Mutating a minibinder against a Thermoplasmata phosphatase domain protein

The target was a phosphotyrosine protein phosphatase I domain-containing protein from Thermoplasmata.

Target sequence: MAKKSAKKMRVLFVDEKNDTTSQLAEHYANSLFGDRCEAFSAGPKHDIVDCEMISVAYMSGEDLRKQVSKDFKDEYGLLPRDGEFDYVVFLLKSVYDEWAPRTPWQGRQILADLGGIKDYEYTDDKELMEAYQMLMAKVRGWVSDNIGDAERLKAAVSA

Starting binder sequence: SDEELIDEMVRRFKESMPPERRAEFEADEPEYRERRLRFMRRWRGYLGREPLLSILGQLVLLNPEEREQFEAIAEEVYDEFFN

Structure prediction before any mutation:
Amino acid sequence: MAKKSAKKMRVLFVDEKNDTTSQLAEHYANSLFGDRCEAFSAGPKHDIVDCEMISVAYMSGEDLRKQVSKDFKDEYGLLPRDGEFDYVVFLLKSVYDEWAPRTPWQGRQILADLGGIKDYEYTDDKELMEAYQMLMAKVRGWVSDNIGDAERLKAAVSA
Amino acid sequence: SDEELIDEMVRRFKESMPPERRAEFEADEPEYRERRLRFMRRWRGYLGREPLLSILGQLVLLNPEEREQFEAIAEEVYDEFFN
């Protein structure tokens, strides 16, 4: 038989409210690398998942309607119960600086300061859609480059 | 109007809740109502009915089970307003 399949790598993506950027990262990691990666997302706070993001994604053929925003309490039990991950990826420097020393989740920590939708300006619906598409491309690019490359991912671990 | 449509959907959804859950829902209602109205104004011209109503359910609640219940109610109310 083929050599034993390795356990899927568990990755947790973290930003402030788990409503936009971390949801995108979770989605792309699972959709692009789901055969070897099991991705999750959370934040120190939660909010309604970004409905503009869901709408723009839906128009592009990607369905994010089942996504759930989670804070560290994980009220609905959607994160692994053991709280253990191979990697915990912080998507905002401010969240990393404040929460990396004291999250309830264990794992090798990475700072990937990708930002969020607030980094983009728009004045009408077309520019809003373009802003989300730019953020999506940025997040998808990071996930493709890093989740898809075990050596690159290991090298990204913070000191 | 979109306000009347959404307000009726929420009214029926609240009637379907146990009293203690209803009180929790109402505590956040003013902020979420404004988000729902903004969403509807922006997206009703771009999305079909089904995605529009299902994403609207996201704007009501963080609880996945309640989203499904809201979506069913929203479909019924939508039919009554437009059929």

All structures and binding effects described here were computed, not measured.

In the first step, a binder carrying Q58H and L61R was predicted to gain affinity. His58, in the binder's third helix, kept glutamine's contact with target Ile54 and its hydrogen bond to the target Arg65 backbone, and also reached target Cys51. Binder Arg61 only grazed target Ile48, while binder Tyr32 gained a hydrogen bond to target Asp47. Fuller packing by the histidine ring may have helped, but neither mutation was tested alone. Both entered the baseline.

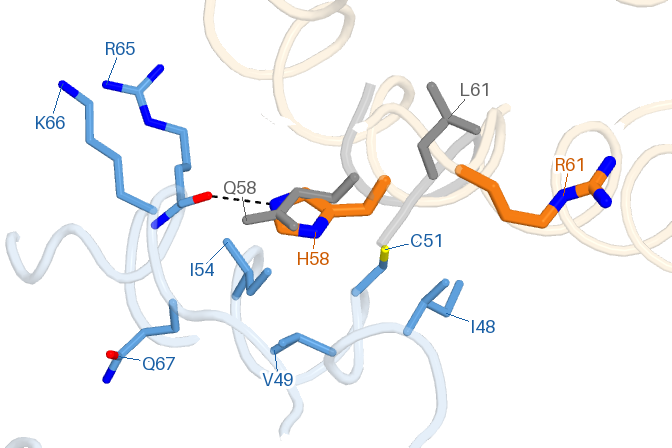
Q58H and L61R near target Ile48, Cys51, Ile54 and Arg65, with old side chains gray, new ones orange and target residues blue. The close-ups each come from a single predicted structure, whose polar contacts are dashed; the description keeps to bonds found in a majority of the models.

Grafting P51Y and P64F onto the baseline left its modelled grip about the same. Binder Tyr51 retained proline's contact with target Tyr58 and added hydrogen bonding to target Ser55, while binder Phe64 stayed against target Tyr76 and bonded to it through the backbone. Losing the salt bridge from binder Glu50 to target Arg65 perhaps offset these gains. Neither mutation was kept.

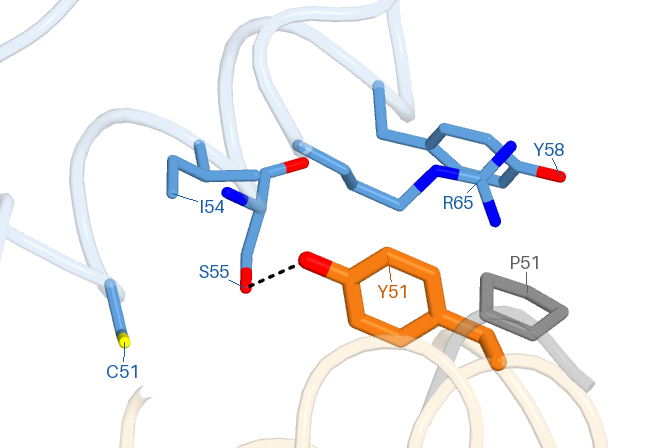
P51Y beside target Ser55, Tyr58 and Arg65.

Introducing W43N and R61Y decreased predicted affinity. Trp43, in the binder's second helix, had lain against target Glu52, Ser55, Val56, Met59 and Met129. The much smaller asparagine offered only hydrogen bonds to target Glu52 and Ser55. Uncovering the nonpolar patch probably outweighed the new contacts of binder Tyr61 around target Ile48 and Tyr76. The baseline stood.

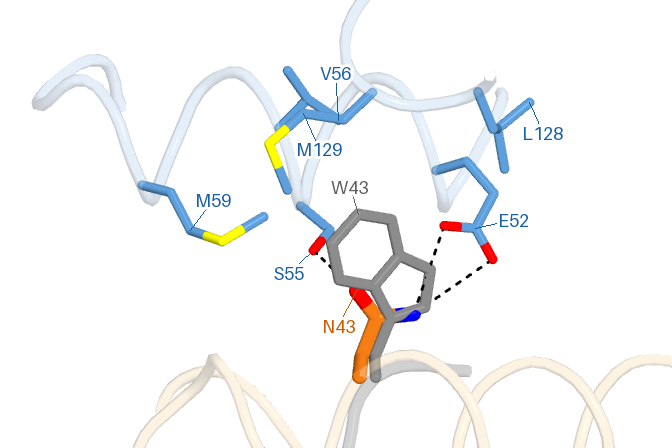
W43N among target Glu52, Ser55, Val56, Met59 and Met129.

When F39E and P64W were made, computed binding went down sharply, and both were discarded. Binder Phe39 had rested on target Cys51. Glutamate kept that contact and hydrogen-bonded to target Ser55, but put a negative charge near target Glu52, a likely source of repulsion. Binder Trp64 also traded proline's contact with target Tyr76 for target Lys66.

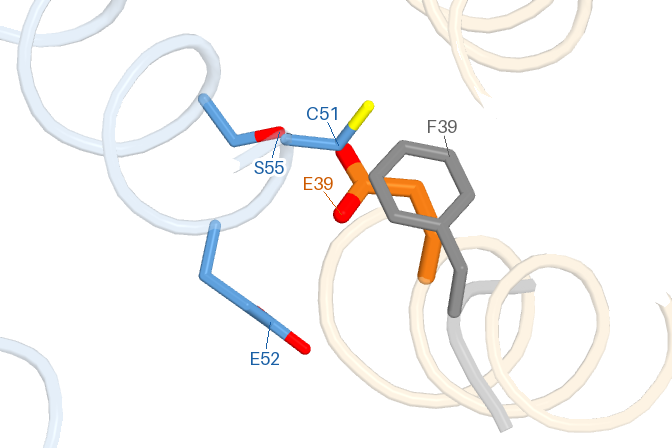
F39E near target Cys51, Glu52 and Ser55.

For the Y32M and R42Q variant, predicted binding strength roughly persisted. Binder Met32 still touched target Ile48, without tyrosine's hydrogen bond to target Asp47. The neutral binder Gln42 gave up arginine's salt bridges to target Glu52 and Asp125, suggesting that these polar links were dispensable here. The pair was not adopted.

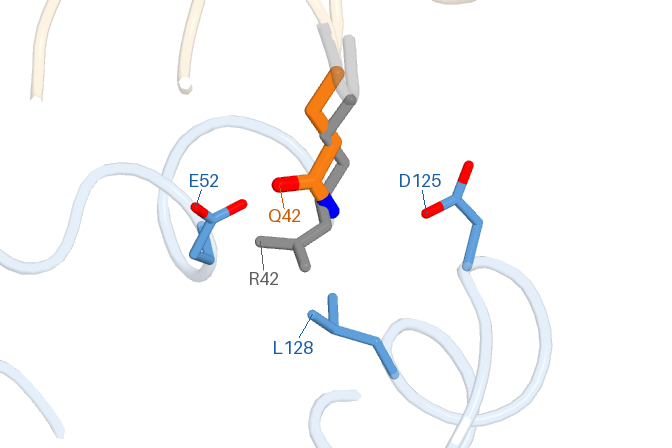
R42Q facing target Glu52, Asp125 and Leu128.

With the binder carrying V60A and N63S, affinity was predicted to rise. Both lay in the loop after the third helix. Binder Ser63 preserved asparagine's contact with target Tyr76 and added a backbone hydrogen bond to it. Binder Ala60 brushed target Ile48, where valine had made no steady contact, and binder Arg61 formed a salt bridge with target Asp47. The smaller side chains may together have let the loop settle against the target. This design became the baseline.

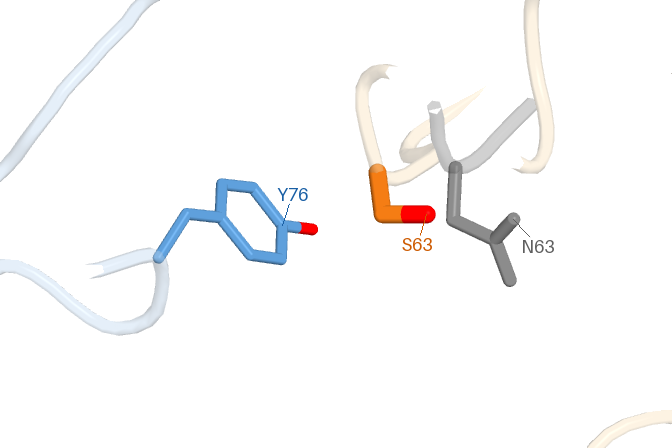
N63S beside target Tyr76.

Adding F13L and Y46R to the new baseline left its expected grip essentially unchanged, and neither was retained. Binder position 13, in the first helix, had no steady target contact before or after. Binder Arg46 lost tyrosine's contact with target Met59, kept target Met129 and paired with the acidic target Asp125, plausibly an even exchange.

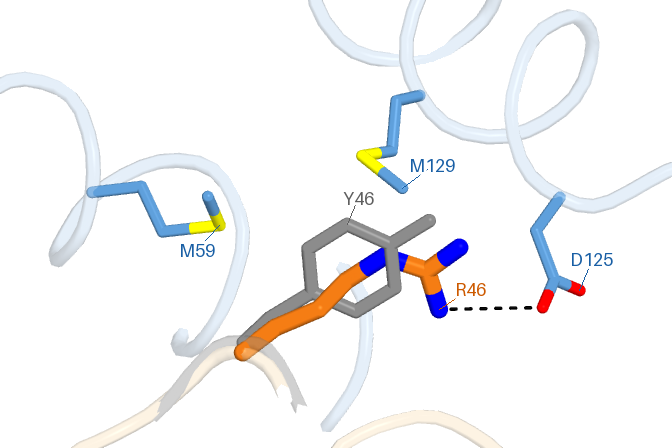
Y46R near target Met59, Asp125 and Met129.

Introducing F13L with Y32Q lowered predicted affinity, so the baseline stayed. Binder Leu13 again made no lasting contact, while binder Gln32 lost both tyrosine's hydrogen bond to target Asp47 and its packing against target Ile48. Since F13L had appeared in the neutral preceding step, removal of the aromatic ring was the likelier cause.

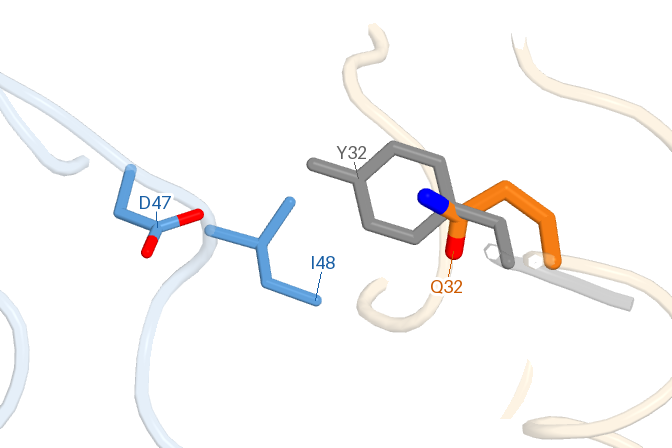
Y32Q beside target Asp47 and Ile48.

When Y32I and L59M were made, modelled binding went down. Binder Ile32 still met target Ile48 but had no hydroxyl for target Asp47, and binder Met59 touched target Cys51 as leucine had. Binder Arg61 switched its salt bridge from target Asp47 to target Glu75. Loosened ties to the aspartate may explain the decline. Both mutations were dropped.

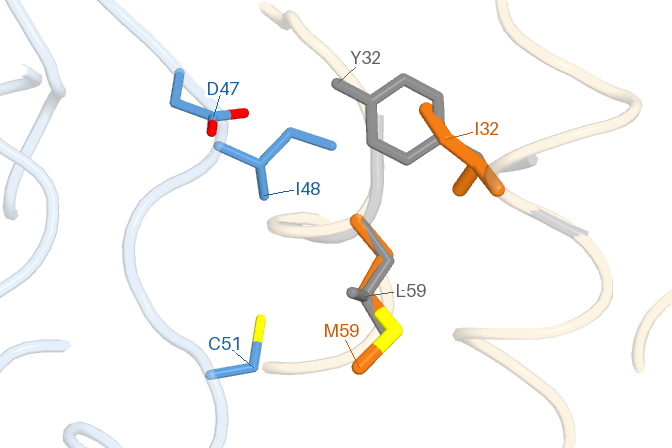
L59M and Y32I near target Asp47, Ile48 and Cys51.

For the L47H and R67V variant, predicted binding strength shrank greatly. Leu47, in a binder loop, had only skimmed the target helix, whereas histidine hydrogen-bonded to target Ser55 and pressed against target Tyr58. Binder Val67 lost arginine's light contact with target Arg65 and Lys66. Elsewhere, binder His58 left target Ile54 and the bonds to target Asp47 disappeared, suggesting a wider disturbance. The variant was set aside.

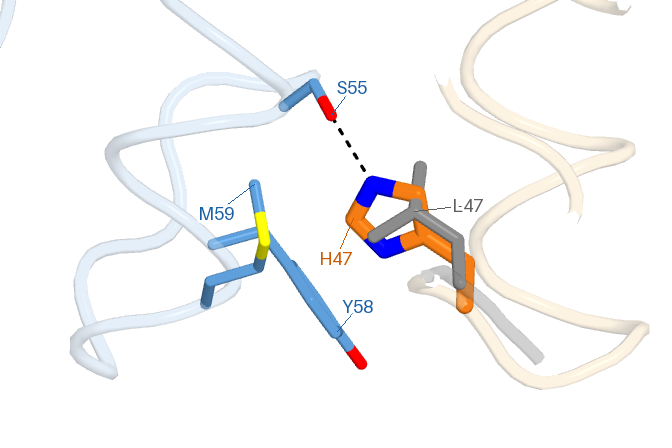
L47H facing target Ser55, Tyr58 and Met59.

A binder carrying L62Q and S63R was expected to lose affinity and was not kept. Binder position 62 remained in faint contact with target Tyr76. Binder Arg63 lay against that ring without serine's backbone hydrogen bond, and the bonds to target Asp47 were lost again. This fitted a preference for a small residue at binder position 63.

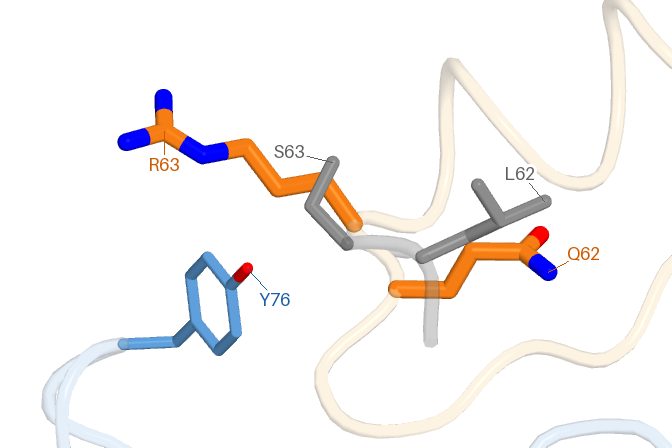
S63R and L62Q around target Tyr76.

Grafting Y32I and P51L onto the baseline loosened its predicted grip severely. Binder Ile32 again lacked the bond to target Asp47. Binder Leu51 kept proline's contact with target Tyr58 and reached target Arg65, which lost its links to binder Glu50, Ser54 and Ile55. The larger side chain may have displaced that arginine from its partners. Neither mutation went forward.

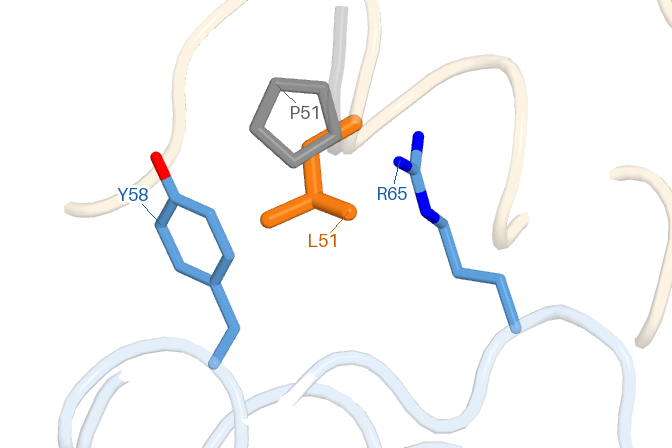
P51L beside target Tyr58 and Arg65.

Introducing R42Y and I55E greatly decreased computed affinity, and the baseline remained. Binder Tyr42 kept contact with target Leu128 but lost arginine's salt bridges, a loss tolerated in the R42Q variant. Suspicion therefore fell on binder position 55, where isoleucine had nestled against target Cys51, Ile54 and Arg65. Glutamate left the cysteine and hydrogen-bonded to target Ser55, probably poor compensation for placing a charge in a largely nonpolar site.

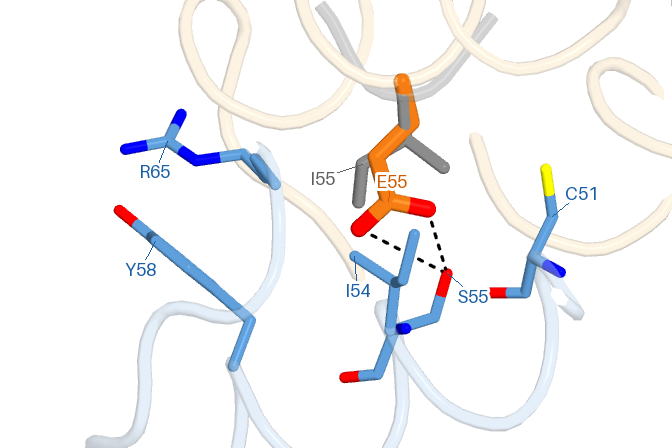
I55E among target Cys51, Ile54, Ser55 and Arg65.

When P30D and L47I were made, predicted binding fell, and both were rejected. Binder position 30 had no steady target contact either way, and binder Ile47 skimmed target Ser55, Tyr58 and Met59 just as leucine had. The bonds to target Asp47 vanished, but contacts at the mutated sites did not explain the result.

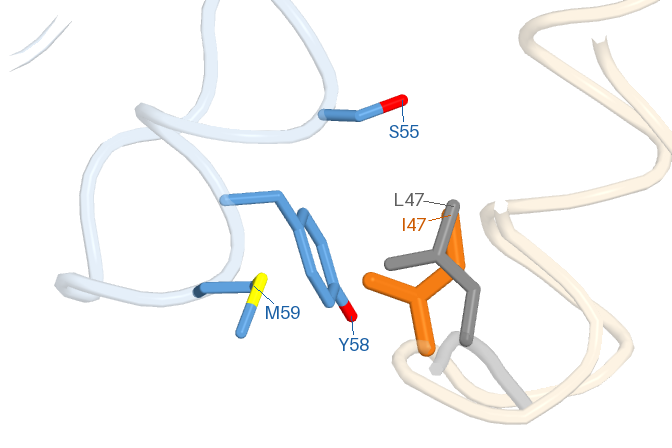
L47I near target Ser55, Tyr58 and Met59.

For the Y32R and S63N variant, modelled binding strength shrank. Binder Arg32 touched target Ile48 but, despite its positive charge, did not replace tyrosine's bond to target Asp47. Restoring binder Asn63 removed the backbone hydrogen bond to target Tyr76, and binder Pro64 slipped off that ring. Either mutation could have been responsible, and neither was kept.

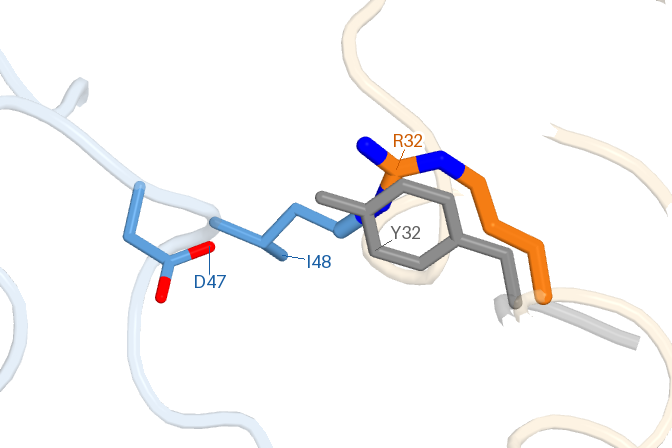
Y32R beside target Asp47 and Ile48.

With the binder carrying P51I and L62E, affinity was predicted to fall. Binder Ile51 still met target Tyr58, and binder Glu62, like leucine, only grazed target Tyr76. The cost may have arisen elsewhere, since the bonds to target Asp47 and the bridge from binder Glu50 to target Arg65 were lost. The baseline was retained.

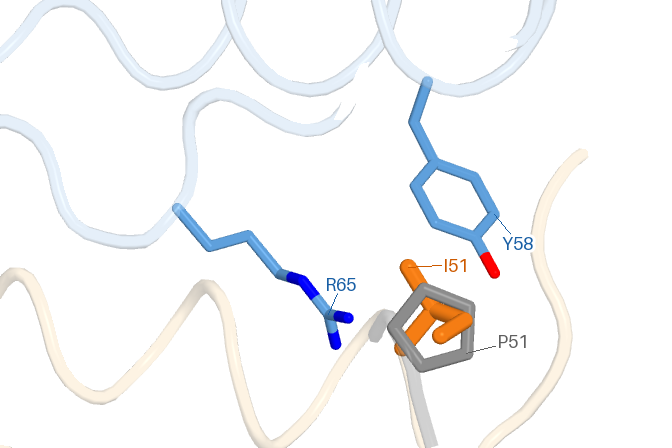
P51I near target Tyr58 and Arg65.

Grafting L47N and E50A onto the baseline greatly loosened its computed grip, so neither was adopted. Binder Asn47 replaced leucine's light contacts with hydrogen bonding to target Ser55, but binder Ala50 could not form glutamate's salt bridge to target Arg65. The lost charge pair, the polar residue at binder position 47, or both may have been costly.

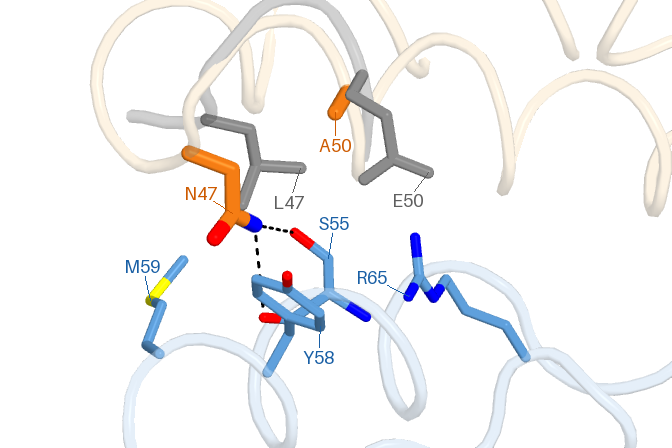
L47N and E50A facing target Ser55, Tyr58, Met59 and Arg65.

The best design carried Q58H, V60A, L61R and N63S. It was predicted to bind far better than the starting binder, with a confidently modelled interface.

Final binder sequence: SDEELIDEMVRRFKESMPPERRAEFEADEPEYRERRLRFMRRWRGYLGREPLLSILGHLARLSPEEREQFEAIAEEVYDEFFN

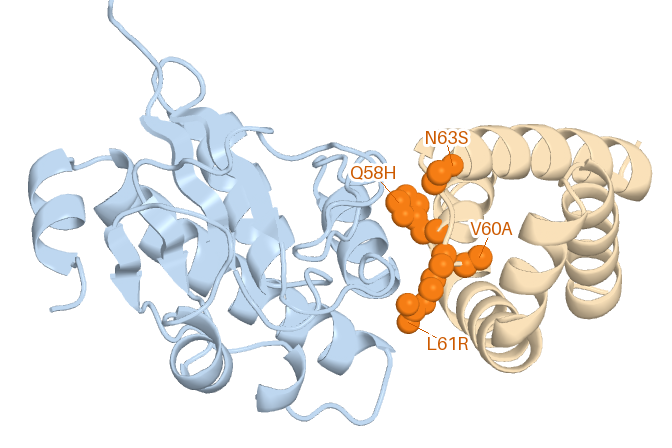
The final complex, with the target pale blue, the binder pale orange and side chains that differ from the start as orange spheres.

The predictions favored a nonpolar center: binder Trp43 over target Val56, Met59 and Met129, and binder Phe39, Ile55 and Leu59 around target Cys51. They favored polar partners for target Arg65, supplied by binder Glu50, Ser54 and His58, with a compact Pro51 alongside. Every larger residue tried at binder position 51 came with loss of the Glu50 salt bridge, although the tyrosine variant held its ground. The preferred design also had binder Tyr32 against target Ile48, binder Tyr32 and Arg61 bonded to target Asp47, and small binder residues at 60 and 63, the latter beside target Tyr76.

Binder positions 42 and 46 appeared more tolerant. The predictions argued against glutamate at binder position 39 or 55, a small polar residue at 43, and replacing binder Leu47, and new hydrogen bonds to target Ser55 never accompanied an improvement. Because every step paired mutations, these preferences for individual positions remained inferences.